Researcher: What surface of the target does this binder cover?

Modeller: It covers an exposed strand edge and a neighbouring helix on a putative restriction endonuclease domain-containing protein from Chromatiaceae. The 90-residue minibinder pairs its second strand with that edge and lays its second helix alongside. All structures and outcomes here are predicted, not measured.

Researcher: The target sequence is: MSSQPLLRETFEDWLAGERLQTEGRTEYVRGEVFAMSGGSREHNLIVTNIVRELGNQFKGRPCCVYSGDLKVRMEAADASAYPDVMAICGEHQYFDGRRDVVTNPVLIVEVLSDSTEAYDRGDKFAQYRTLPSVMTYLLVAQDRVQAELYTRADDGAWLLRSYDQLAQQVPLVAIGAHLLLAEVYDKIERPQHRA

The starting binder, our first reference, is: MSSSSDVNVIVLSINDDGDLRILFGPDDDDDYDDRYVLDDDGDDPADVASSLDFSKGVQLIEYSDGFSSDEYNELMDAIDDRYLDYERSQ

Here is the predicted structure of the unmutated complex.
């Protein structure tokens, strides 16, 4: 891989442009800007199902769940992204005086596509875990029943557990919640019935 | 140097509850039971993951800073499969 070029764009310049954008969203990593693809039917439905399940569980609690239009800033990684789903409990912290960039999500969920799986599992996770607020990172496949749960442990390690059956519940302990995979995949074609 | 030759480390173990524990970067000691190195002359990610023996304790994997996102993805997927095999054998 070639060396990183000199920085061509600051985060602040990217954010100013992104706030004016009328076409597609982009993500920012250390001076480089990357276009985001639109999601499939399955991607969109999985996001909707997760937001529904968490939104119901958050009733009466100081937690909010958001789908893909709220930005997060990872200052230590010099990165910014739009998580597919994020949750914030307690007071929201913002990058500046606007309300469109948060800095303290507790849960981040990414729904995997073929084009993003390696990045979401690798560099994107590395960016998100620089935020001390992030206690849980969940990767959800769209082409099969599978969820990969990373949970922050004490001493800086992460616990990884995978779930691959609709009857399983994914525990989201840091936010006192859970996701039943049958609900996450509701109305999604199941690969094992088609293979 | 145009590219980094730094080494990345992941440290793997099973905790008392049976969870797969991953530390990104070394702990503040070098105490491990097995060590694997991924480089141009070493094993590919799937071979390393298939060789992991979680029953032996702490497993350390080193890889070059230039390890591609696809190679990392292959490594982590294979580690997860190996862990599931271990868990089923308990």
């Amino acid at each position: 891989m070639s060396s990183q070029p000199l920085l061509r764009e600051t985060f602040e310049d990217w954010l100013a442009g992104e706030r004016l954008q009328t076409e597609g969203r982009t993500e920012y990593v250390r001076g480089e800007v990357f276009a985001m693809s639109g999601g499939s039917r399955e991607h969109n439905l999985i996001v909707t199902n997760i937001v529904r399940e968490l939104g119901n569980q958050f009733k009466g609690r100081p937690c909010c769940v958001y789908s893909g239009d709220l930005k997060v800033r990872m200052e230590a990684a010099d990165a910014s992204a739009y998580p597919d789903v994020m949750a914030i409990c307690g007071e929201h912290q913002y990058f500046d005086g606007r309300r469109d960039v948060v800095t303290n999500p507790v849960l981040i969920v990414e729904v995997l596509s073929d084009s993003t799986e390696a990045y979401d599992r690798g560099d994107k996770f590395a960016q998100y875990r620089t935020l001390p607020s992030v206690m849980t990172y969940l990767l959800v496949a769209q082409d099969r029943v599978q969820a990969e749960l990373y949970t922050r442990a004490d001493d800086g390690a992460w616990l990884l557990r995978s779930y691959d059956q609709l009857a399983q519940q994914v525990p989201l302990v840091a936010i006192g919640a859970h996701l039943l995979l049958a609900e996450v995949y509701d109305k999604i074609e199941r690969p094992q019935h088609r293979a | 140097m145009s590219s980094s030759s730094d080494v990345n480390v992941i440290v793997l173990s099973i905790n008392d509850d049976g969870d797969l524990r991953i530390l990104f970067g070394p702990d503040d000691d070098d105490d491990y039971d097995d060590r694997y190195v991924l480089d141009d002359d070493g094993d590919d990610p799937a071979d390393v993951a298939s060789s992991l023996d979680f029953s032996k304790g702490v497993q350390l994997i080193e890889y070059s800073d230039g390890f591609s996102s696809d190679e990392y993805n292959e490594l982590m997927d294979a580690i997860d499969d190996r862990y599931l095999d271990y868990e089923r054998s308990q």

What does G18W do in the binder's second strand?

Modeller: The modelled interface deteriorates sharply. G18 makes a backbone hydrogen bond to target R161, whereas the tryptophan variant has no reliable placement. Glycine may allow a backbone shape that larger residues resist.

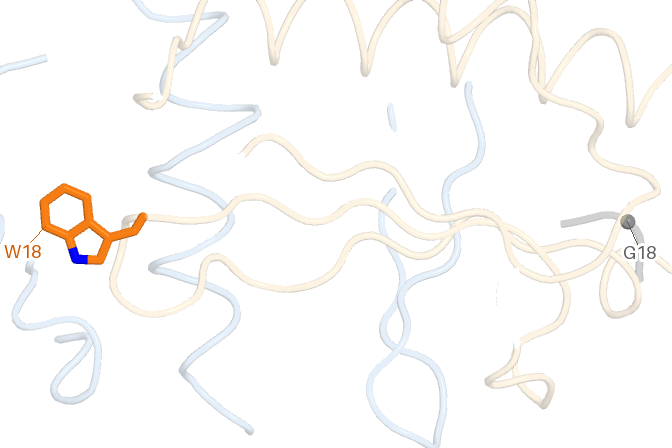
G18W overlaid on the reference pose, with the old residue gray and the new orange; target residues, blue in other close-ups, are too distant to appear. In every panel, a dashed line is a polar contact in that particular model; the text goes by what most predictions agree on, which may be fewer bonds.

Researcher: And R21Y, further along that strand?

Modeller: There is a large deterioration. Binder R21 forms a salt bridge with target D155 and rests against A157 and L159. Tyrosine cannot supply that charge, which may be why the predicted pose becomes uncertain.

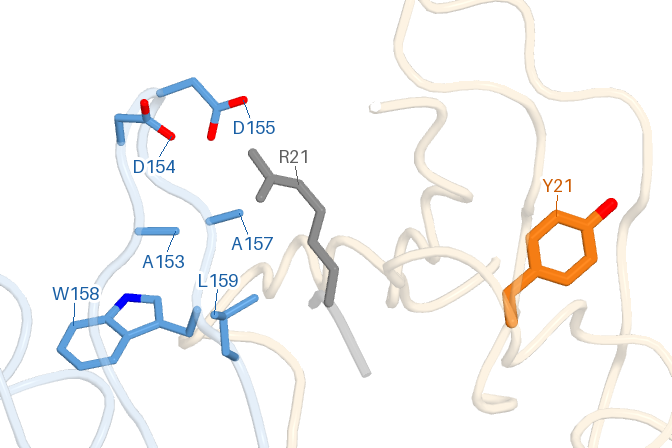
R21Y overlaid on the reference pose, near target D155, A157 and L159.

Researcher: What about S3P+R21E?

Modeller: The modelled interface deteriorates badly, leaving no dependable pose. Binder S3 sits in a loop without lasting target contact, while glutamate at 21 would face the similarly charged target D155. Repulsion is plausible, though the edits are not separated.

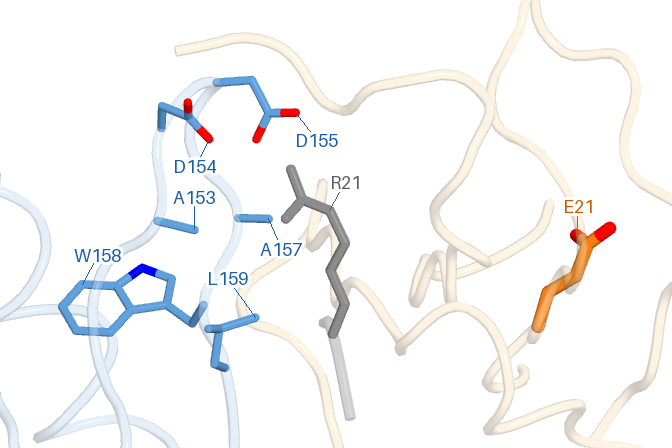
R21E on the reference pose, beside target D155, A157 and L159.

Researcher: How does R21M fare?

Modeller: Again the deterioration is severe, and the placement uncertain. Methionine could mimic arginine's greasy stem against target A157 and L159, but cannot pair with D155. That suggests packing alone is insufficient here.

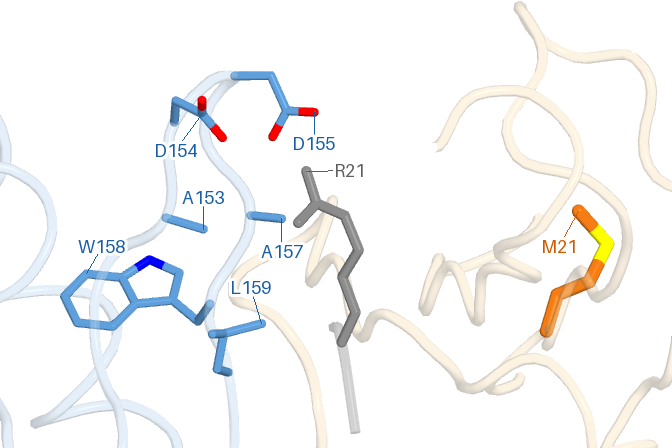
R21M superimposed on the reference, with target D155, A157 and L159.

Researcher: In the binder's second helix, what comes of Y72D+M76I?

Modeller: The modelled interface deteriorates greatly. Y72 lies against target G122 and M76 against target R121, but the variant finds no convincing pose. Aspartate removes an aromatic surface and branched isoleucine suits helices less than methionine, so either could contribute.

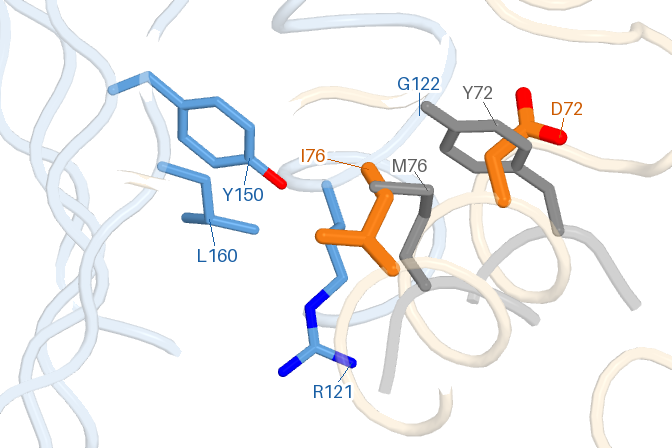
Y72D+M76I on the reference pose, with target R121, G122, Y150 and L160.

Researcher: Back in the strand, what about G18Q?

Modeller: It brings a steep deterioration. With no trustworthy pose, the backbone bond to target R161 cannot be assessed. Glutamine and tryptophan differ widely yet fare alike, which points to a need for glycine's backbone freedom.

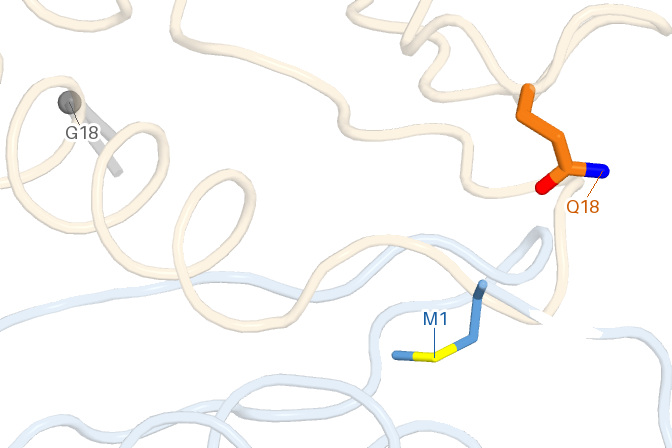
G18Q overlaid on the reference pose, with target M1.

Researcher: What happens with D19E+Y83L, one edit in the strand and one in the helix?

Modeller: The modelled interface improves, and this variant becomes the reference. Binder position 19 keeps touching target L159 and trades its salt bridge with R161 for packing. Position 83 gives up a hydrogen bond to target R161 and settles against L160, while binder G18 also loses its bond to R161. The leucine-to-leucine contact may outweigh those polar losses, but neither edit can be credited alone.

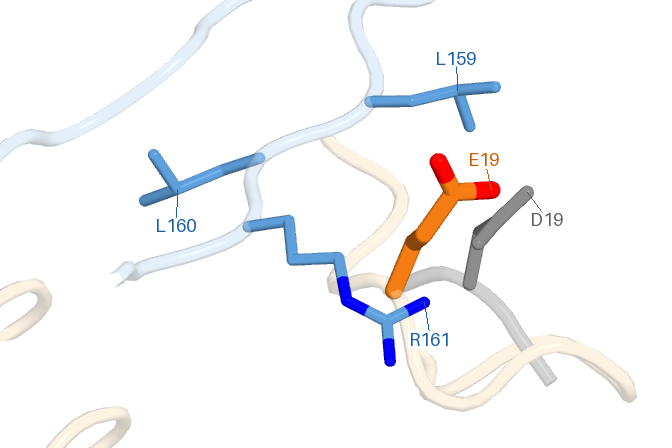
D19E beside target L159, L160 and R161.

Researcher: From that reference, how does R21W+L84S do?

Modeller: The modelled interface deteriorates heavily, with no reliable pose. Tryptophan removes the charge that pairs with target D155, echoing the other R21 edits. Binder L84, in the helix, only grazes target Q146 and S162, but serine there may share the blame.

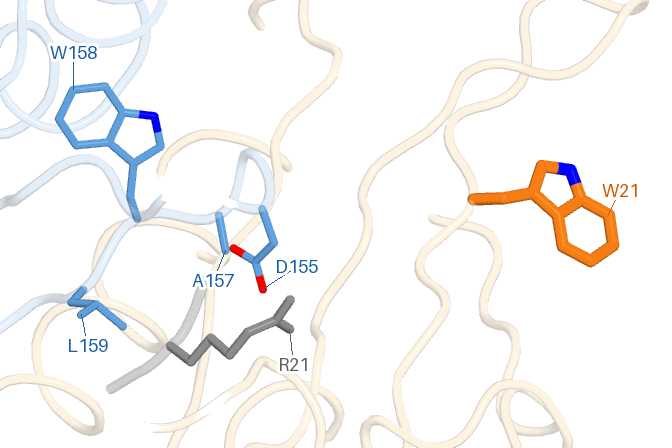
R21W on the reference pose, near target D155, A157, W158 and L159.

Researcher: And F24Q+N73Y?

Modeller: A major deterioration follows, and the binder's placement is unclear. In the reference, its strand residue F24 nestles against target F125, R129 and W158. Its helix residue N73 meets target A118, Y119 and D123, hydrogen bonding to the D123 backbone. Lost aromatic packing, or crowding by tyrosine, could be responsible.

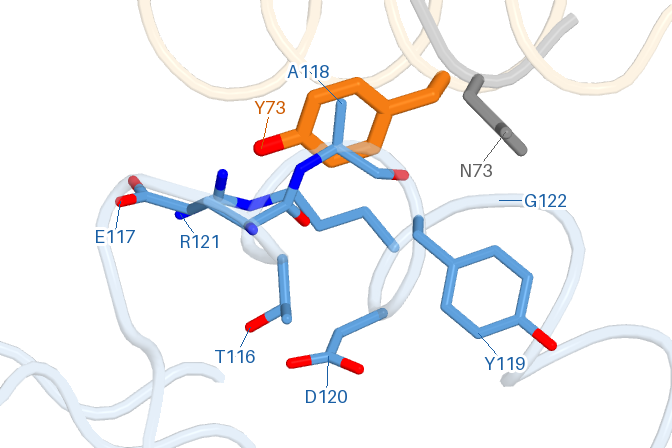
N73Y overlaid on the reference pose, with target T116 through G122.

Researcher: What does I22L+L84W give?

Modeller: The modelled interface deteriorates markedly. Binder position 22 keeps its backbone pairing with target W158 but loses its packing against Y150 and L160, while W84 reaches target D164. Isoleucine's shape may matter, although the tryptophan could also be the cause.

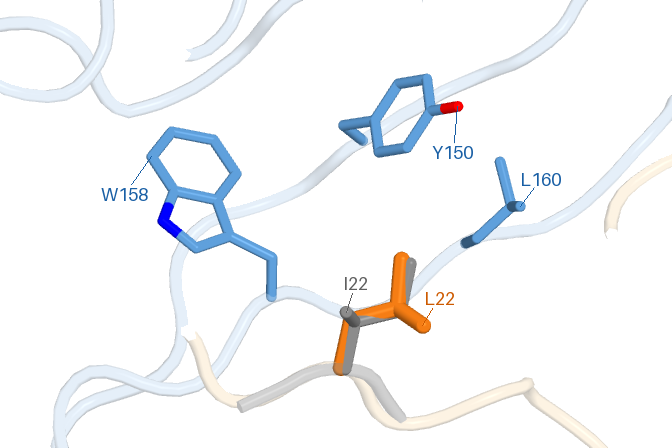
I22L with target Y150, W158 and L160.

Researcher: And L84Y by itself?

Modeller: That too causes a large deterioration. Where leucine brushes target Q146 and S162, tyrosine lies against D164 and H193 and hydrogen bonds to H193. These added contacts do not explain the result.

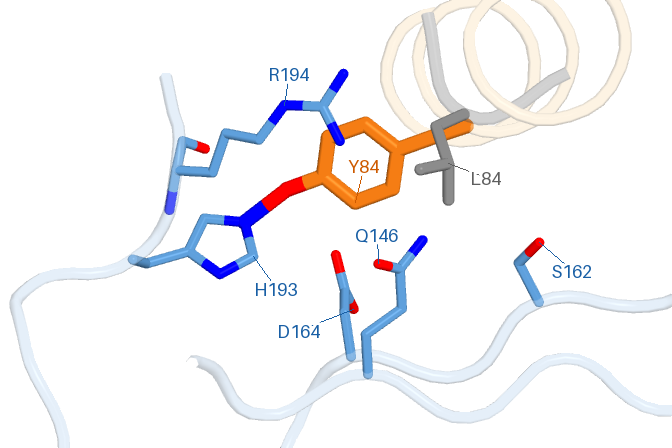
L84Y among target Q146, S162, D164 and H193.

Researcher: How about L23S+E87G?

Modeller: The modelled interface deteriorates severely, and no credible pose remains. Binder L23, in the strand, covers target A157, while E87, in the helix, skims target R161 and S162. Serine offers less nonpolar surface and glycine can loosen a helix, so both are suspects.

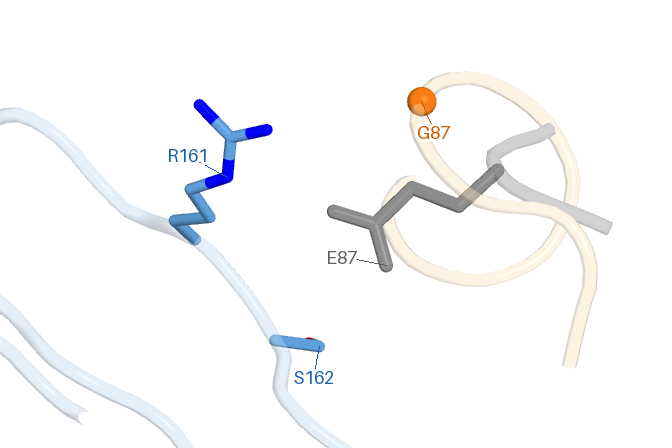
E87G on the reference pose, near target R161 and S162.

Researcher: What follows from D17F+D77E, in a loop and the helix?

Modeller: The modelled interface deteriorates, though less drastically. Binder D17 hardly reaches target R161, and F17 has no persistent contact. Glutamate at 77 retains the salt bridge to target R121 and remains near the negative E117, but its packing moves from A118 to R121. These small shifts offer no clear cause.

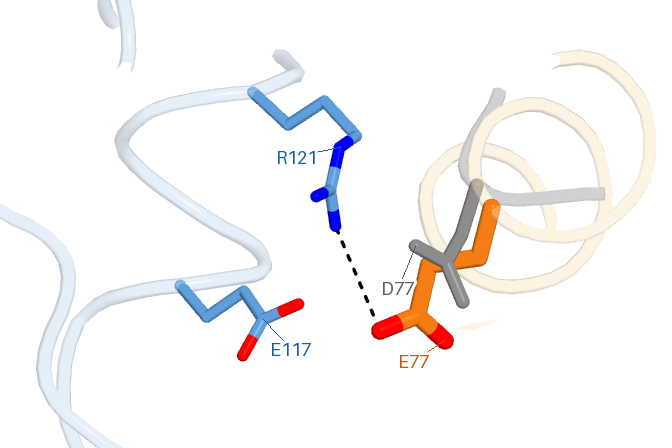
D77E with target E117 and R121, the reference binder overlaid on the variant's pose.

Researcher: What does E87L do alone?

Modeller: The deterioration is large. Glutamate's faint contact with target R161 and S162 gives way to no stable contact, and the binder shifts position. A polar residue here may help set the pose, though such slight contacts hardly account for the effect.

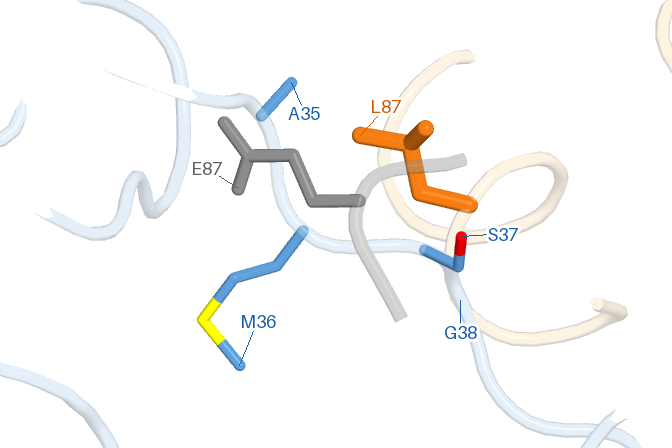
E87L with target A35 through G38, the reference binder overlaid on the variant's pose.

Researcher: And D80V, in the same helix?

Modeller: This improves the modelled interface and is carried into the reference. Binder D80 has a salt bridge to target R121 but sits close to the negative E148. Valine keeps the packing against R121 without that like-charge pairing. Binder D81 now bridges to R121, despite nearing target E117, and binder L84 gains contact with E148, while binder E19 loses contact with target R161. Relief of repulsion is a likely explanation.

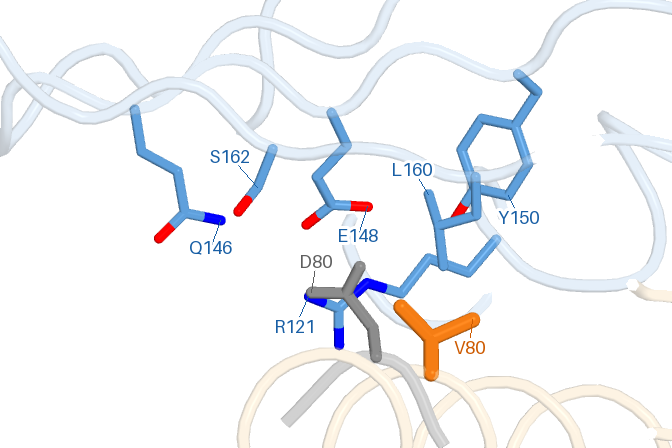
D80V among target R121, E148, Y150 and L160.

Researcher: How does D77S+L84R compare?

Modeller: The modelled interface is essentially unchanged, so the reference stays. Serine keeps contact with target A118, replaces the R121 salt bridge with a hydrogen bond, and removes a negative charge near E117. Arginine exchanges leucine's contacts with target E148 and L160 for packing and a hydrogen bond at Q146, but approaches the positive R121 and R144. Binder E19, N73 and M76 also gain packing. The gains and losses may cancel.

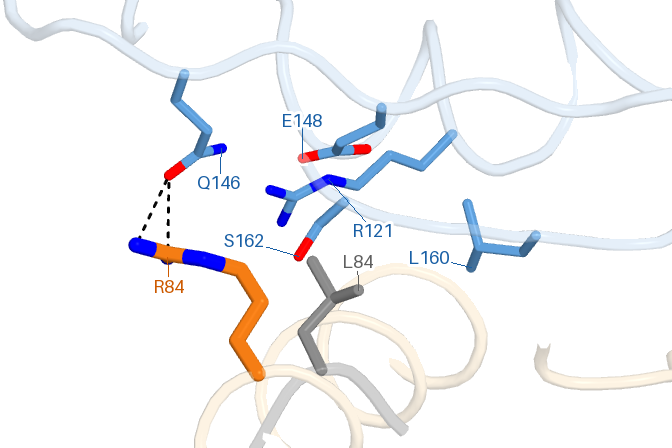
L84R with target R121, Q146, E148 and L160.

Researcher: Which design comes out best overall?

Modeller: The one carrying D19E+D80V+Y83L, whose modelled interface is confidently predicted and greatly improved over the start. Its sequence is: MSSSSDVNVIVLSINDDGELRILFGPDDDDDYDDRYVLDDDGDDPADVASSLDFSKGVQLIEYSDGFSSDEYNELMDAIVDRLLDYERSQ

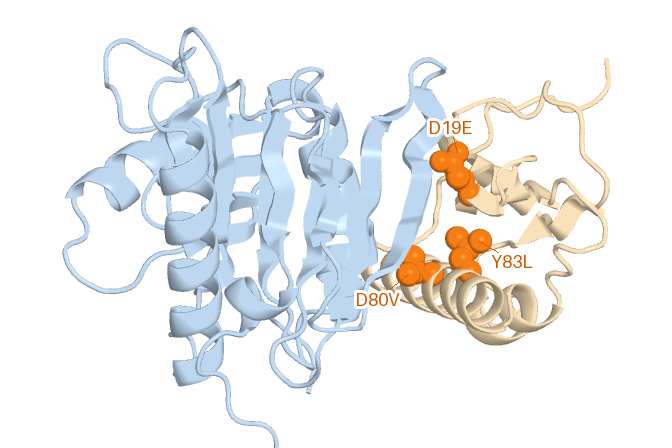
The whole final complex, target pale blue and binder pale orange, with the side chains of D19E+D80V+Y83L as orange spheres.

Researcher: So what does this target want from a binder?

Modeller: The predictions favor a strand whose L20 and I22 pair their backbones with target L160 and W158, while their side chains cover L160. Binder R21 supplies a positive charge for target D155, L23 covers target A157, and aromatic F24 meets target F125, R129 and W158. Single edits support keeping G18 and R21, whereas the evidence for positions 22 to 24 comes from paired edits.

Along the binder's helix, the favored design sets Y72, N73 and M76 against the target's helix, with hydrogen bonds from the first two. Acidic D77 and D81 engage target R121, though the charge at 77 may be dispensable. Nonpolar V80, L83 and L84 cover target R121, E148 and L160, and binder E87 hydrogen bonds to target S162.

The predictions argue against adding a side chain at binder position 18, removing the positive charge at 21, or placing an aromatic ring at 84 or leucine at 87. At 80, they prefer a small nonpolar side chain to an acid facing target E148.